# Changing an antibody Fv against a short chain dehydrogenase

Target, a short chain dehydrogenase from Gammaproteobacteria, possibly one domain of it (residues unprefixed): MSVLITGSTDGIGLATAKQLVGQGVDVALHGRNPDKLDAALADVKGVSKGSTVTAFAADLSDLEQVASLAETVLYWTAAAPRGF

Starting Fv (heavy chain H: and light chain L:, each numbered sequentially): VH: DVQLQESGPSLVKPSQTLSLTCSVTGDSITSNSWSWIRKFPGNRLEYMGYVSYTGRTVYNPSLKSRISITRDTSKNQYYLDLNSVTTEDTATYYCANYMSEYWGQGTLVTVSA VL: DIVLTQSPATLSVTPGNSVSLSCRASQSVFEHLHWYQQKSHESPRLLIKAATTRASGIPSRFSGSGSGTDFTLSINSVETEDFGMYFCQQLSLWPFTFGGGTKLEIK

In silico complex, binder last:
Amino acid sequence: MSVLITGSTDGIGLATAKQLVGQGVDVALHGRNPDKLDAALADVKGVSKGSTVTAFAADLSDLEQVASLAETVLYWTAAAPRGF
Amino acid sequence: DVQLQESGPSLVKPSQTLSLTCSVTGDSITSNSWSWIRKFPGNRLEYMGYVSYTGRTVYNPSLKSRISITRDTSKNQYYLDLNSVTTEDTATYYCANYMSEYWGQGTLVTVSA
Amino acid sequence: DIVLTQSPATLSVTPGNSVSLSCRASQSVFEHLHWYQQKSHESPRLLIKAATTRASGIPSRFSGSGSGTDFTLSINSVETEDFGMYFCQQLSLWPFTFGGGTKLEIK
């Protein structure tokens, strides 16, 4: 079970991600800036108790990046409906 | 087990449309997302685009709207059309699943006058 | 687009020796990187998925390490069937991109 949290490098998004991993939920983080996203990833992993945490850098103003994001997230998270 | 097989012409003239078919066996085409990847002379690989399990398509910007990927669920096939080809489109073309884990055997397409 | 730089371009090795192949990304791709082997006249074969996980059926002499921008494929005790091309691919940010490859050849 995985949840994608857009805009999760800080603020409410980051806090939500930390709460969910503390509850055992697998989480995918998202942000535009890969450096901020790496920092957020480390922060959220630090409070995880075995749930999977991953990250996807995407610029939501870029239509091609938006178009691919959902399927990229599904592949890399435990929520994927099938293995490849 | 899933198997992928490319078919189509091996020679295409400049300015024409390159058209290839990928036949999928061992799974329904609607159960996965499917891609085209090409390998140029000199070992450069390019991920061209894909058709999602929902039928949505996403293309590499490098192909500048010359590319179209379609599918026929009744035949369990998906297709590549690449318009206005030049000799720079000479490559081995592979069909593969979305995350490039299963590959077809590849088919060499030469673009030459 | 994310550029993957593989080095060296060619690696000559005597069978039985161990080697490491490098793939460096122009920005973080996290762990979203696959490694492939392609022998002459064959299709690419998935070796390592998610930077570190061997694909089904891949011998244990292959291993992957790294995350972020810096990735390594290691082959312990190279065998004659291992010679060929090796590619990395990032599957983090569209468009997905491949490295330029490393040719592993007999010394």

All structures and effects on binding here are computed predictions, presumably reasonable guesses, and none has been measured.

## Mutant 1

Binding by the H:Ser52Tyr and H:Met99Ile variant is predicted to resemble that of the parent sequence, here the starting Fv. The larger H:Tyr52 in CDR-H2 rests against Glu71, which the serine only grazes. In CDR-H3, methionine spans Thr72, Tyr75 and Trp76, whereas the shorter, branched isoleucine reaches only Tyr75. Gains and losses may cancel, and neither change is kept.

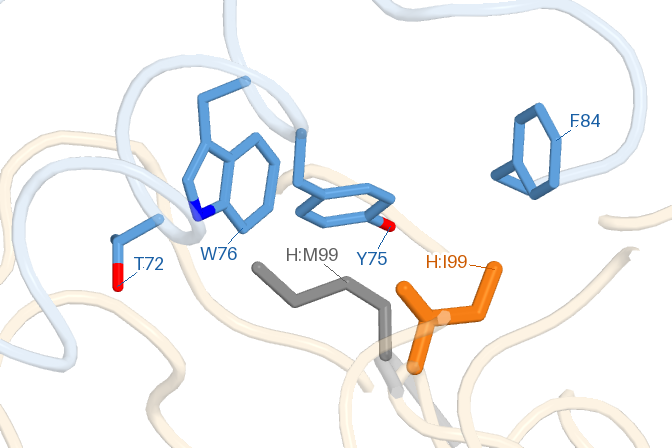
H:Met99Ile near Thr72, Tyr75, Trp76 and Phe84, with the old side chain gray, the new one orange and target residues blue. Only one of the repeated predictions is pictured each time, with dashes for its possible hydrogen bonds; the description keeps to bonds found in a majority of the models.

## Mutant 2

For the H:Glu101Asp and L:Leu33Val variant, binding probably persists about unchanged. The shorter acid in CDR-H3 still lies against Tyr75 and hydrogen-bonds to it, so either length seems to serve. In CDR-L1, valine gives up only a marginal contact with Trp76. The parent sequence stays.

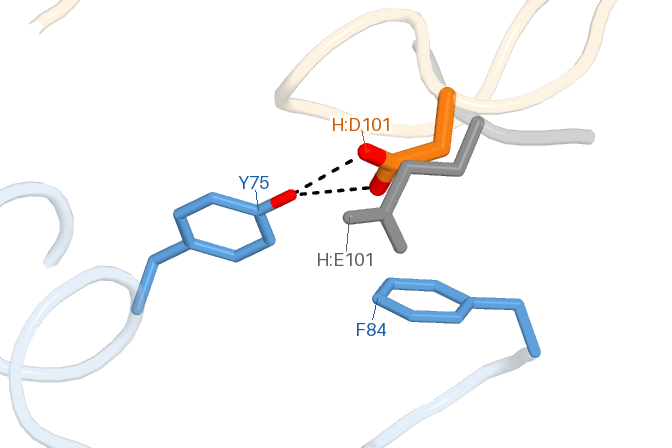
H:Glu101Asp with Tyr75 and Phe84.

## Mutant 3

What is modeled here is L:Leu91Lys, L:Leu93Val and L:Phe96Leu, all in CDR-L3, and the set appears to leave binding largely unaffected. L:Lys91 trades the leucine's packing and backbone hydrogen bond with Trp76 for contact with Tyr75. L:Val93 leaves Gln65 and only brushes Ala57, while L:Leu96 loses a faint touch on Thr72. New packing elsewhere, including H:Tyr98 against Tyr75, may compensate. None is carried forward.

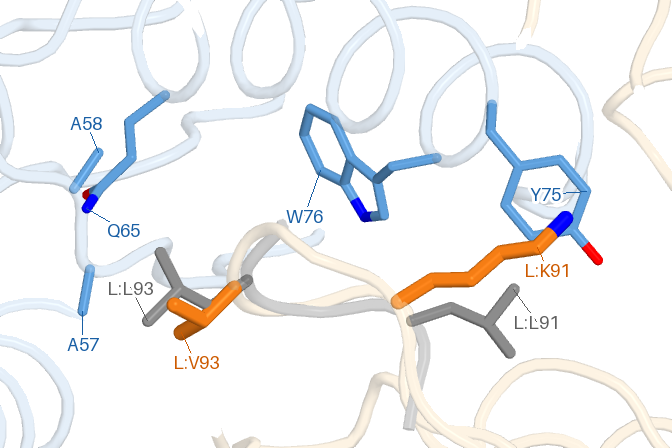
L:Leu91Lys and L:Leu93Val with Ala57, Ala58, Gln65, Tyr75 and Trp76.

## Mutant 4

If H:Ser31Glu and H:Tyr102Asn are applied, binding is expected to stay roughly flat. H:Glu31 in CDR-H1 could in principle pair with Arg82, but it only skims that residue, as the serine does. H:Asn102 drops the CDR-H3 tyrosine's contact with Phe84, which seems dispensable. The parent sequence stays.

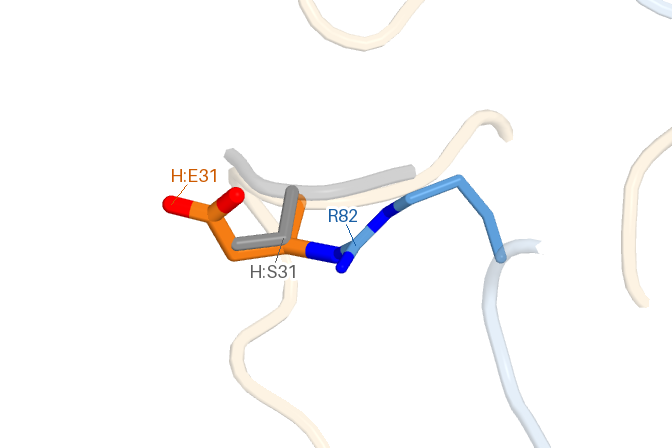
H:Ser31Glu with Arg82.

## Mutant 5

If H:Arg56Lys and L:Leu33Ile were made, binding would probably be much the same. The CDR-H2 arginine forms a salt bridge with Glu71, while lysine keeps the charge but finds no lasting partner. L:Ile33 grazes Trp76 just as leucine does. The salt bridge therefore seems to contribute little, and neither change is kept.

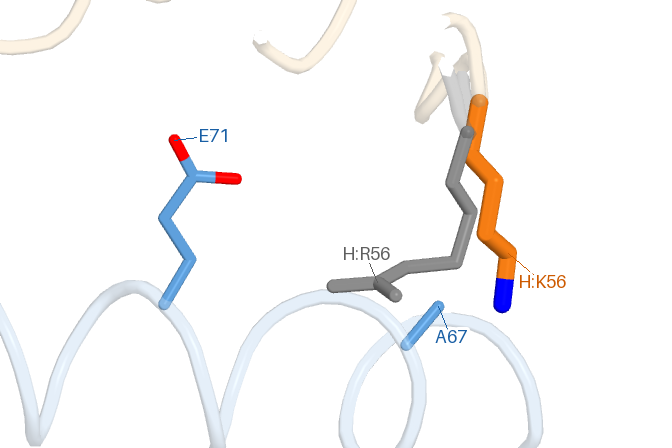
H:Arg56Lys with Ala67 and Glu71.

## Mutant 6

Binding by the H:Tyr98Gln and L:His32Ile variant is predicted to trail that of the parent sequence. H:Tyr98 in CDR-H3 lies against Glu71 and Thr72 and hydrogen-bonds to the latter. L:His32 in CDR-L1 hydrogen-bonds to Thr54 and sits against Phe56 and Trp76. With both rings gone, the complex cannot be placed reliably, so the new contacts are unknown. Either loss could be responsible, and both changes are dropped.

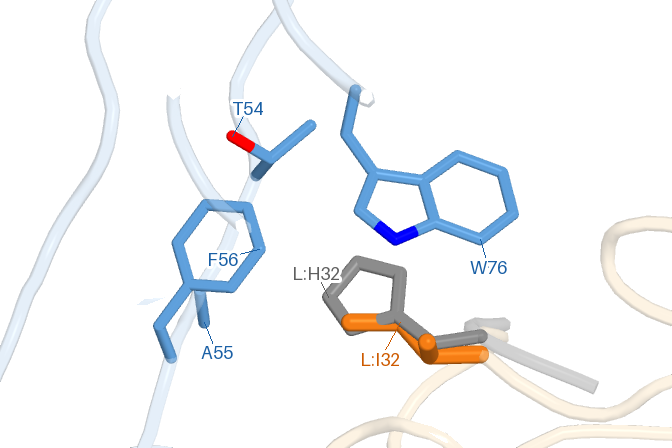
L:His32Ile with Thr54, Ala55, Phe56 and Trp76.

## Mutant 7

For the H:Val58Thr, H:Tyr98Phe and L:Lys49Glu variant, binding probably improves greatly. H:Phe98 gives up the tyrosine's hydrogen bonds to Thr72 but keeps its packing and adds Tyr75, suggesting that this helix face needs the ring more than the hydroxyl. In the framework, L:Lys49 has no regular partner, whereas the oppositely charged glutamate forms a salt bridge with Arg82. H:Thr58 in CDR-H2 exchanges packing against Ala67 for light contact with Glu64 and Ala67. The credit cannot be divided, and all three changes enter the parent sequence.

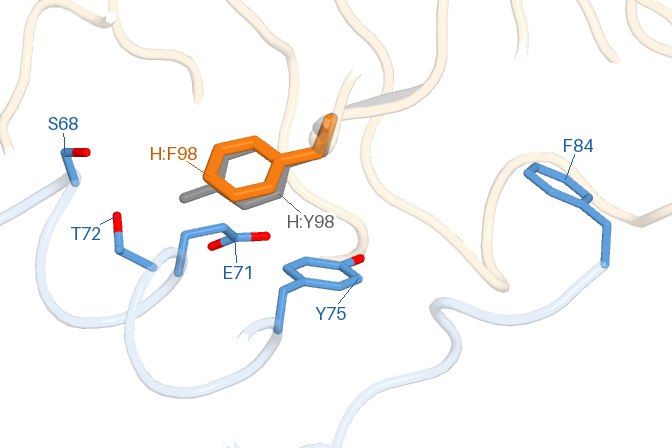
H:Tyr98Phe with Ser68, Glu71, Thr72, Tyr75 and Phe84.

## Mutant 8

What is modeled next is H:Arg56Lys with L:Leu91Tyr, and the pair appears to enhance binding. By now H:Arg56 is out of contact with the target, as is its replacement. L:Tyr91 leaves Trp76 and lays its broad ring against Thr72, where H:Met99 also gains contact, and L:His32 adds a hydrogen bond to the Ala55 backbone. H:Ser33 loses its hold on Tyr75. The tyrosine is the likelier contributor, though it is not tested alone. Both changes are carried forward.

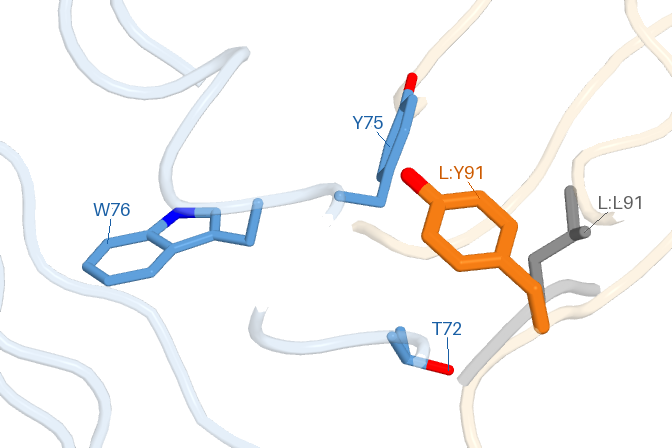
L:Leu91Tyr with Thr72, Tyr75 and Trp76.

## Mutant 9

If L:Phe30Leu and L:Trp94Val are applied, binding is expected to fall sharply. L:Leu30 in CDR-L1 keeps Leu37, Asp38 and Ala55 and even adds Pro34 and Phe56. L:Val94 in CDR-L3 still meets Glu64 and Ser68. These contacts do not explain the fall, although smaller side chains may cover the same residues less snugly, and H:Phe98 and H:Met99 both slip off Thr72. The parent sequence stays.

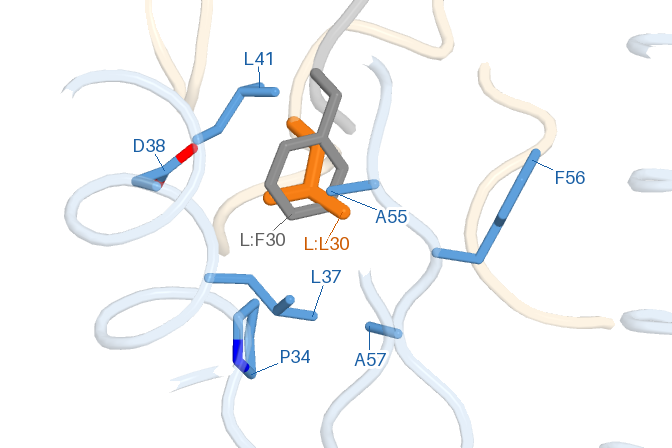
L:Phe30Leu with Pro34, Leu37, Asp38, Leu41, Ala55, Phe56 and Ala57.

## Mutant 10

If L:Ser28Leu and L:Phe30Trp were made, binding would probably be improved. L:Trp30 keeps the phenylalanine's contacts and extends to Pro34, Leu41 and Ala57, spanning a mostly nonpolar patch between a helix and a strand. It also hydrogen-bonds to Asp38, as an indole NH can and a phenyl ring cannot. That may make up for the bond L:Ser28 had with Asp38, while L:Leu28 now nestles against Pro34 and Asp38. Both CDR-L1 changes join the parent sequence.

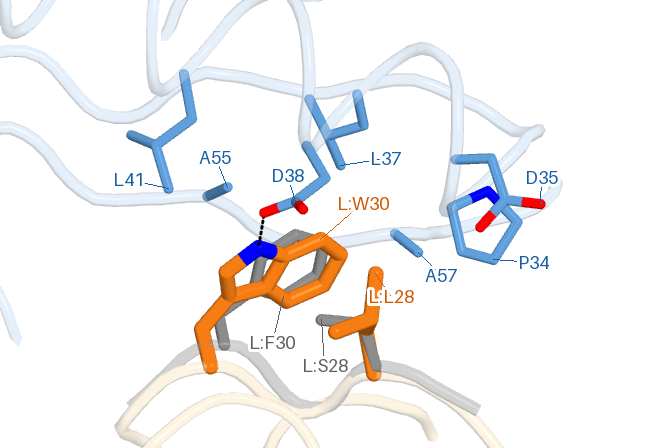
L:Phe30Trp and L:Ser28Leu with Pro34, Asp35, Leu37, Asp38, Leu41, Ala55 and Ala57.

## Mutant 11

Binding by the L:Leu28Val, L:Ser92Gly and L:Phe96Ile variant is predicted to fall far behind that of the parent sequence. The shorter valine loses Pro34 and hardly reaches Asp38, and L:Trp30 stops packing against Asp38 too. L:Gly92 skims Phe56 and Ala57 like the serine but may loosen CDR-L3. L:Ile96 loses slight contacts with Ser68 and Thr72. Thinner packing in both loops is a plausible cause, and none of the changes is kept.

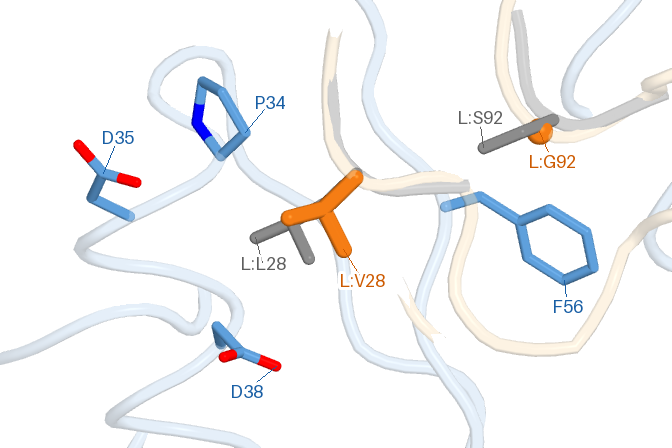
L:Leu28Val and L:Ser92Gly with Pro34, Asp35, Asp38 and Phe56.

## Mutant 12

For the L:Leu93Tyr and L:Phe96Asp variant, binding probably deteriorates severely. Leucine fits against Ala58 and Gln65, whereas the bulkier tyrosine shifts to Ala57. L:Asp96 no longer reaches Ser68 or Thr72, and it puts a charge where CDR-L3 usually meets the heavy chain. That may disturb neighboring loops, since H:Met99 leaves Thr72 and L:Thr53 leaves Phe84. The parent sequence stays.

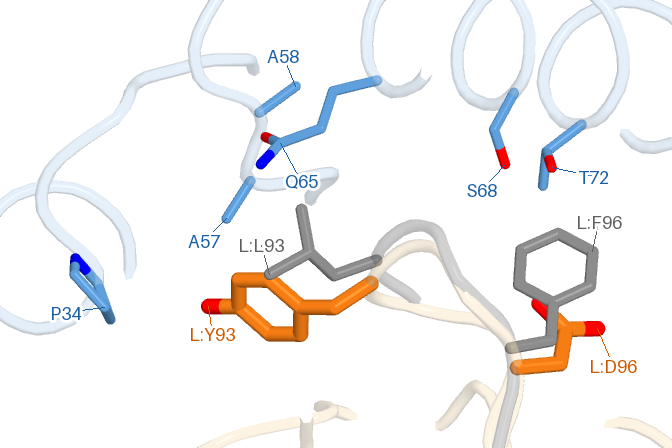
L:Leu93Tyr and L:Phe96Asp with Pro34, Ala57, Ala58, Gln65, Ser68 and Thr72.

## Mutant 13

What is modeled in this case is H:Met99Asp with L:Phe96Leu, and the pair appears to impair binding heavily. Methionine lies along Thr72 and Tyr75, while the short, charged aspartate holds no contact. The Fv takes a different pose, with L:Leu96 against Tyr75. Because L:Phe96Leu is tolerated in mutant 3, albeit in another background, the aspartate is the stronger suspect. Both changes are dropped.

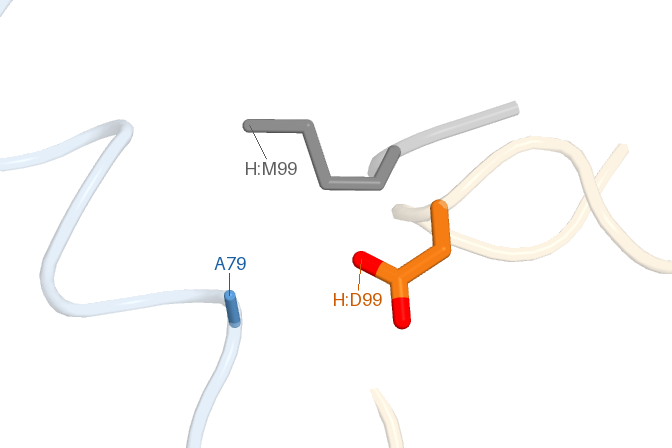
H:Met99Asp with Ala79, the old binder laid onto the new pose.

## Mutant 14

If H:Tyr53Leu and L:Leu28Ala are applied, binding is expected to go down. The CDR-H2 tyrosine rests on Leu74, but leucine only grazes Glu71. Alanine is too short to reach Pro34 or Asp38, and L:Trp30 again loses its packing against Asp38. As in mutant 11, this suggests that L:Leu28 helps seat the tryptophan, though losing Leu74 may matter as well. The parent sequence stays.

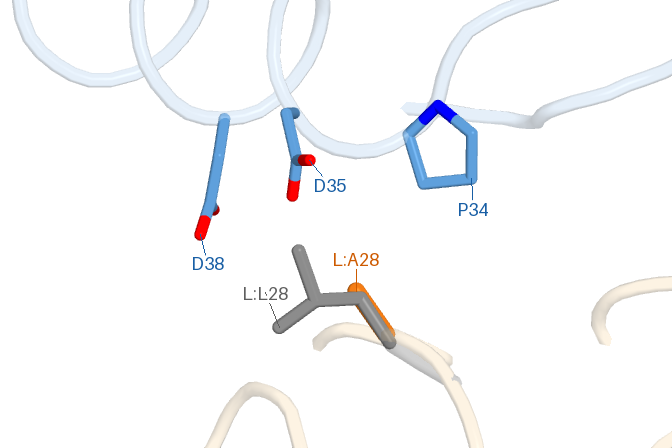
L:Leu28Ala with Pro34, Asp35 and Asp38.

## Mutant 15

If H:Ser33Gly and L:Phe96Gly were made, binding would probably be badly compromised. Glycine in CDR-H1 removes the serine's hydrogen bond to Glu71. L:Gly96 trades faint contacts with Ser68 and Thr72 for a faint one with Tyr75, and may leave a cavity between the chains. Packing against Thr72, Gln65 and Phe84 is lost elsewhere, consistent with less well supported loops. Neither change is kept.

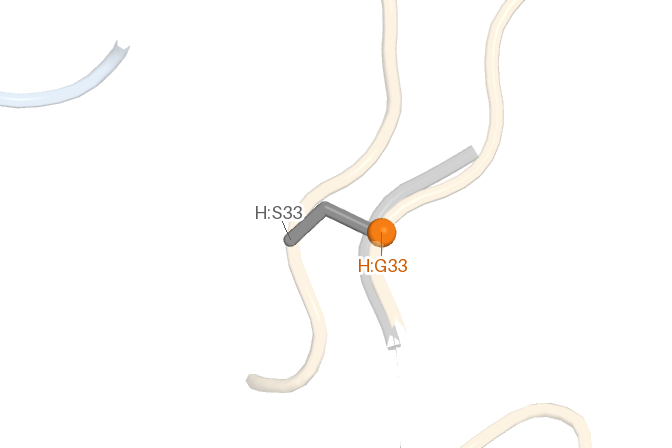
H:Ser33Gly, the old binder laid onto the new pose, with no target residue near enough to draw.

## Mutant 16

Binding by the L:Glu31Gly and L:Phe96Leu variant is predicted to fall short of that of the parent sequence. Glycine removes a CDR-L1 hydrogen bond to Thr54 on the target's strand. L:Leu96 still brushes Ser68 but not Thr72, which H:Met99 also leaves. A new hydrogen bond from L:Glu49 to Tyr75 apparently does not compensate. The parent sequence stays.

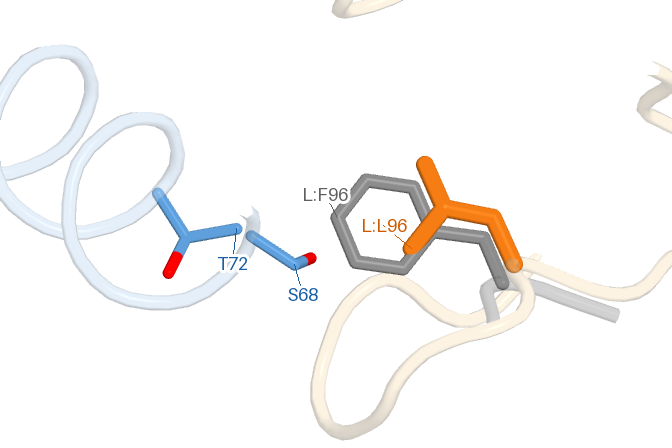
L:Phe96Leu with Ser68 and Thr72.

## Mutant 17

For the H:Tyr50Leu, H:Phe98His and L:Ala50Tyr variant, binding probably weakens greatly. H:Leu50 in CDR-H2 keeps contact with Glu71, but the smaller, more polar H:His98 abandons Glu71 and Thr72 for Tyr75. In CDR-L2, L:Tyr50 hydrogen-bonds to Thr54 and Trp76, yet gives up the alanine's contact with Phe84, which L:Thr53 loses too. The new polar bonds, including a salt bridge from L:Glu31 to Lys45, seem a poor exchange for that packing. None of the changes is kept.

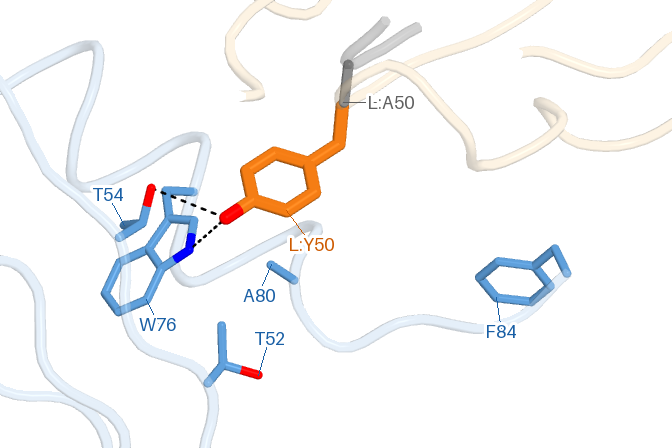
L:Ala50Tyr with Thr52, Thr54, Trp76, Ala80 and Phe84.

## Mutant 18

What is modeled here is L:Trp30Phe with L:Trp94Phe, and the pair appears to impair binding. L:Phe30 keeps Leu37, Asp38, Leu41 and Ala55 but loses Pro34, Ala57 and the hydrogen bond to Asp38. L:Phe94 meets Glu64 and Ser68 as the tryptophan does. The visible losses point to L:30, although the smaller ring at L:94 may contribute. The parent sequence stays.

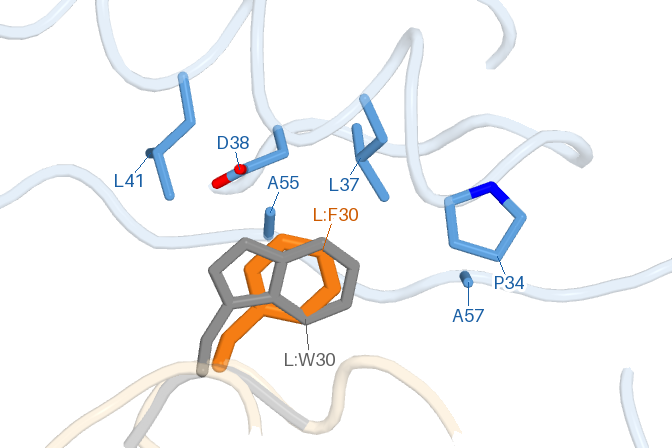
L:Trp30Phe with Pro34, Leu37, Asp38, Leu41, Ala55 and Ala57.

## The resulting Fv

The best design overall is mutant 10: VH: DVQLQESGPSLVKPSQTLSLTCSVTGDSITSNSWSWIRKFPGNRLEYMGYVSYTGKTTYNPSLKSRISITRDTSKNQYYLDLNSVTTEDTATYYCANFMSEYWGQGTLVTVSA VL: DIVLTQSPATLSVTPGNSVSLSCRASQLVWEHLHWYQQKSHESPRLLIEAATTRASGIPSRFSGSGSGTDFTLSINSVETEDFGMYFCQQYSLWPFTFGGGTKLEIK

It carries H:Arg56Lys, H:Val58Thr, H:Tyr98Phe, L:Ser28Leu, L:Phe30Trp, L:Lys49Glu and L:Leu91Tyr. Its interface is modeled with confidence, and it is predicted to bind far better than the starting Fv.

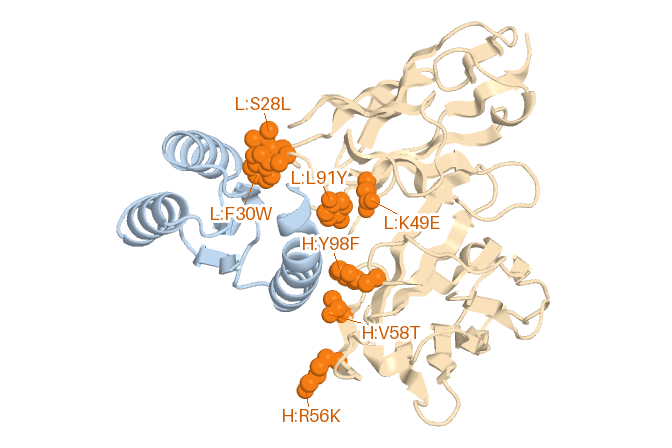
The whole final complex, target pale blue and binder pale orange, with side chains that differ from the start as orange spheres.

## What this target wants

The predictions favor large, mostly nonpolar side chains on two surfaces, though every preference is inferred from changes made in combination. On the helix bearing Glu71, Thr72 and Tyr75, they favor phenylalanine at H:98, an uncharged side chain such as methionine at H:99 and tyrosine at L:91. On the patch from Pro34, Leu37, Asp38 and Leu41 across to Ala55 and Ala57, they favor tryptophan at L:30, supported by leucine at L:28.

Around these, the favored design keeps hydrogen bonds from H:Ser33 to Glu71 and from L:Glu31 and L:His32 to the strand at Thr54. H:Tyr53 covers Leu74, L:Leu93 meets Ala58 and Gln65, and L:Trp94 lies over Glu64 and Ser68. L:Glu49, the small L:Ala50 and L:Thr53 gather around Phe84. Salt bridges are a less reliable guide: the one from H:Arg56 seems dispensable, and the final model shows one from H:Lys64 to Glu64 but none from L:Glu49 to Arg82.

The predictions disfavor smaller side chains at L:28, L:30 and L:94, glutamine or histidine at H:98, aspartate at H:99, tyrosine at L:50 or L:93, and glycine in place of hydrogen-bonding residues. They also favor keeping L:Phe96, which has little contact with the target but may support the loops that grip it.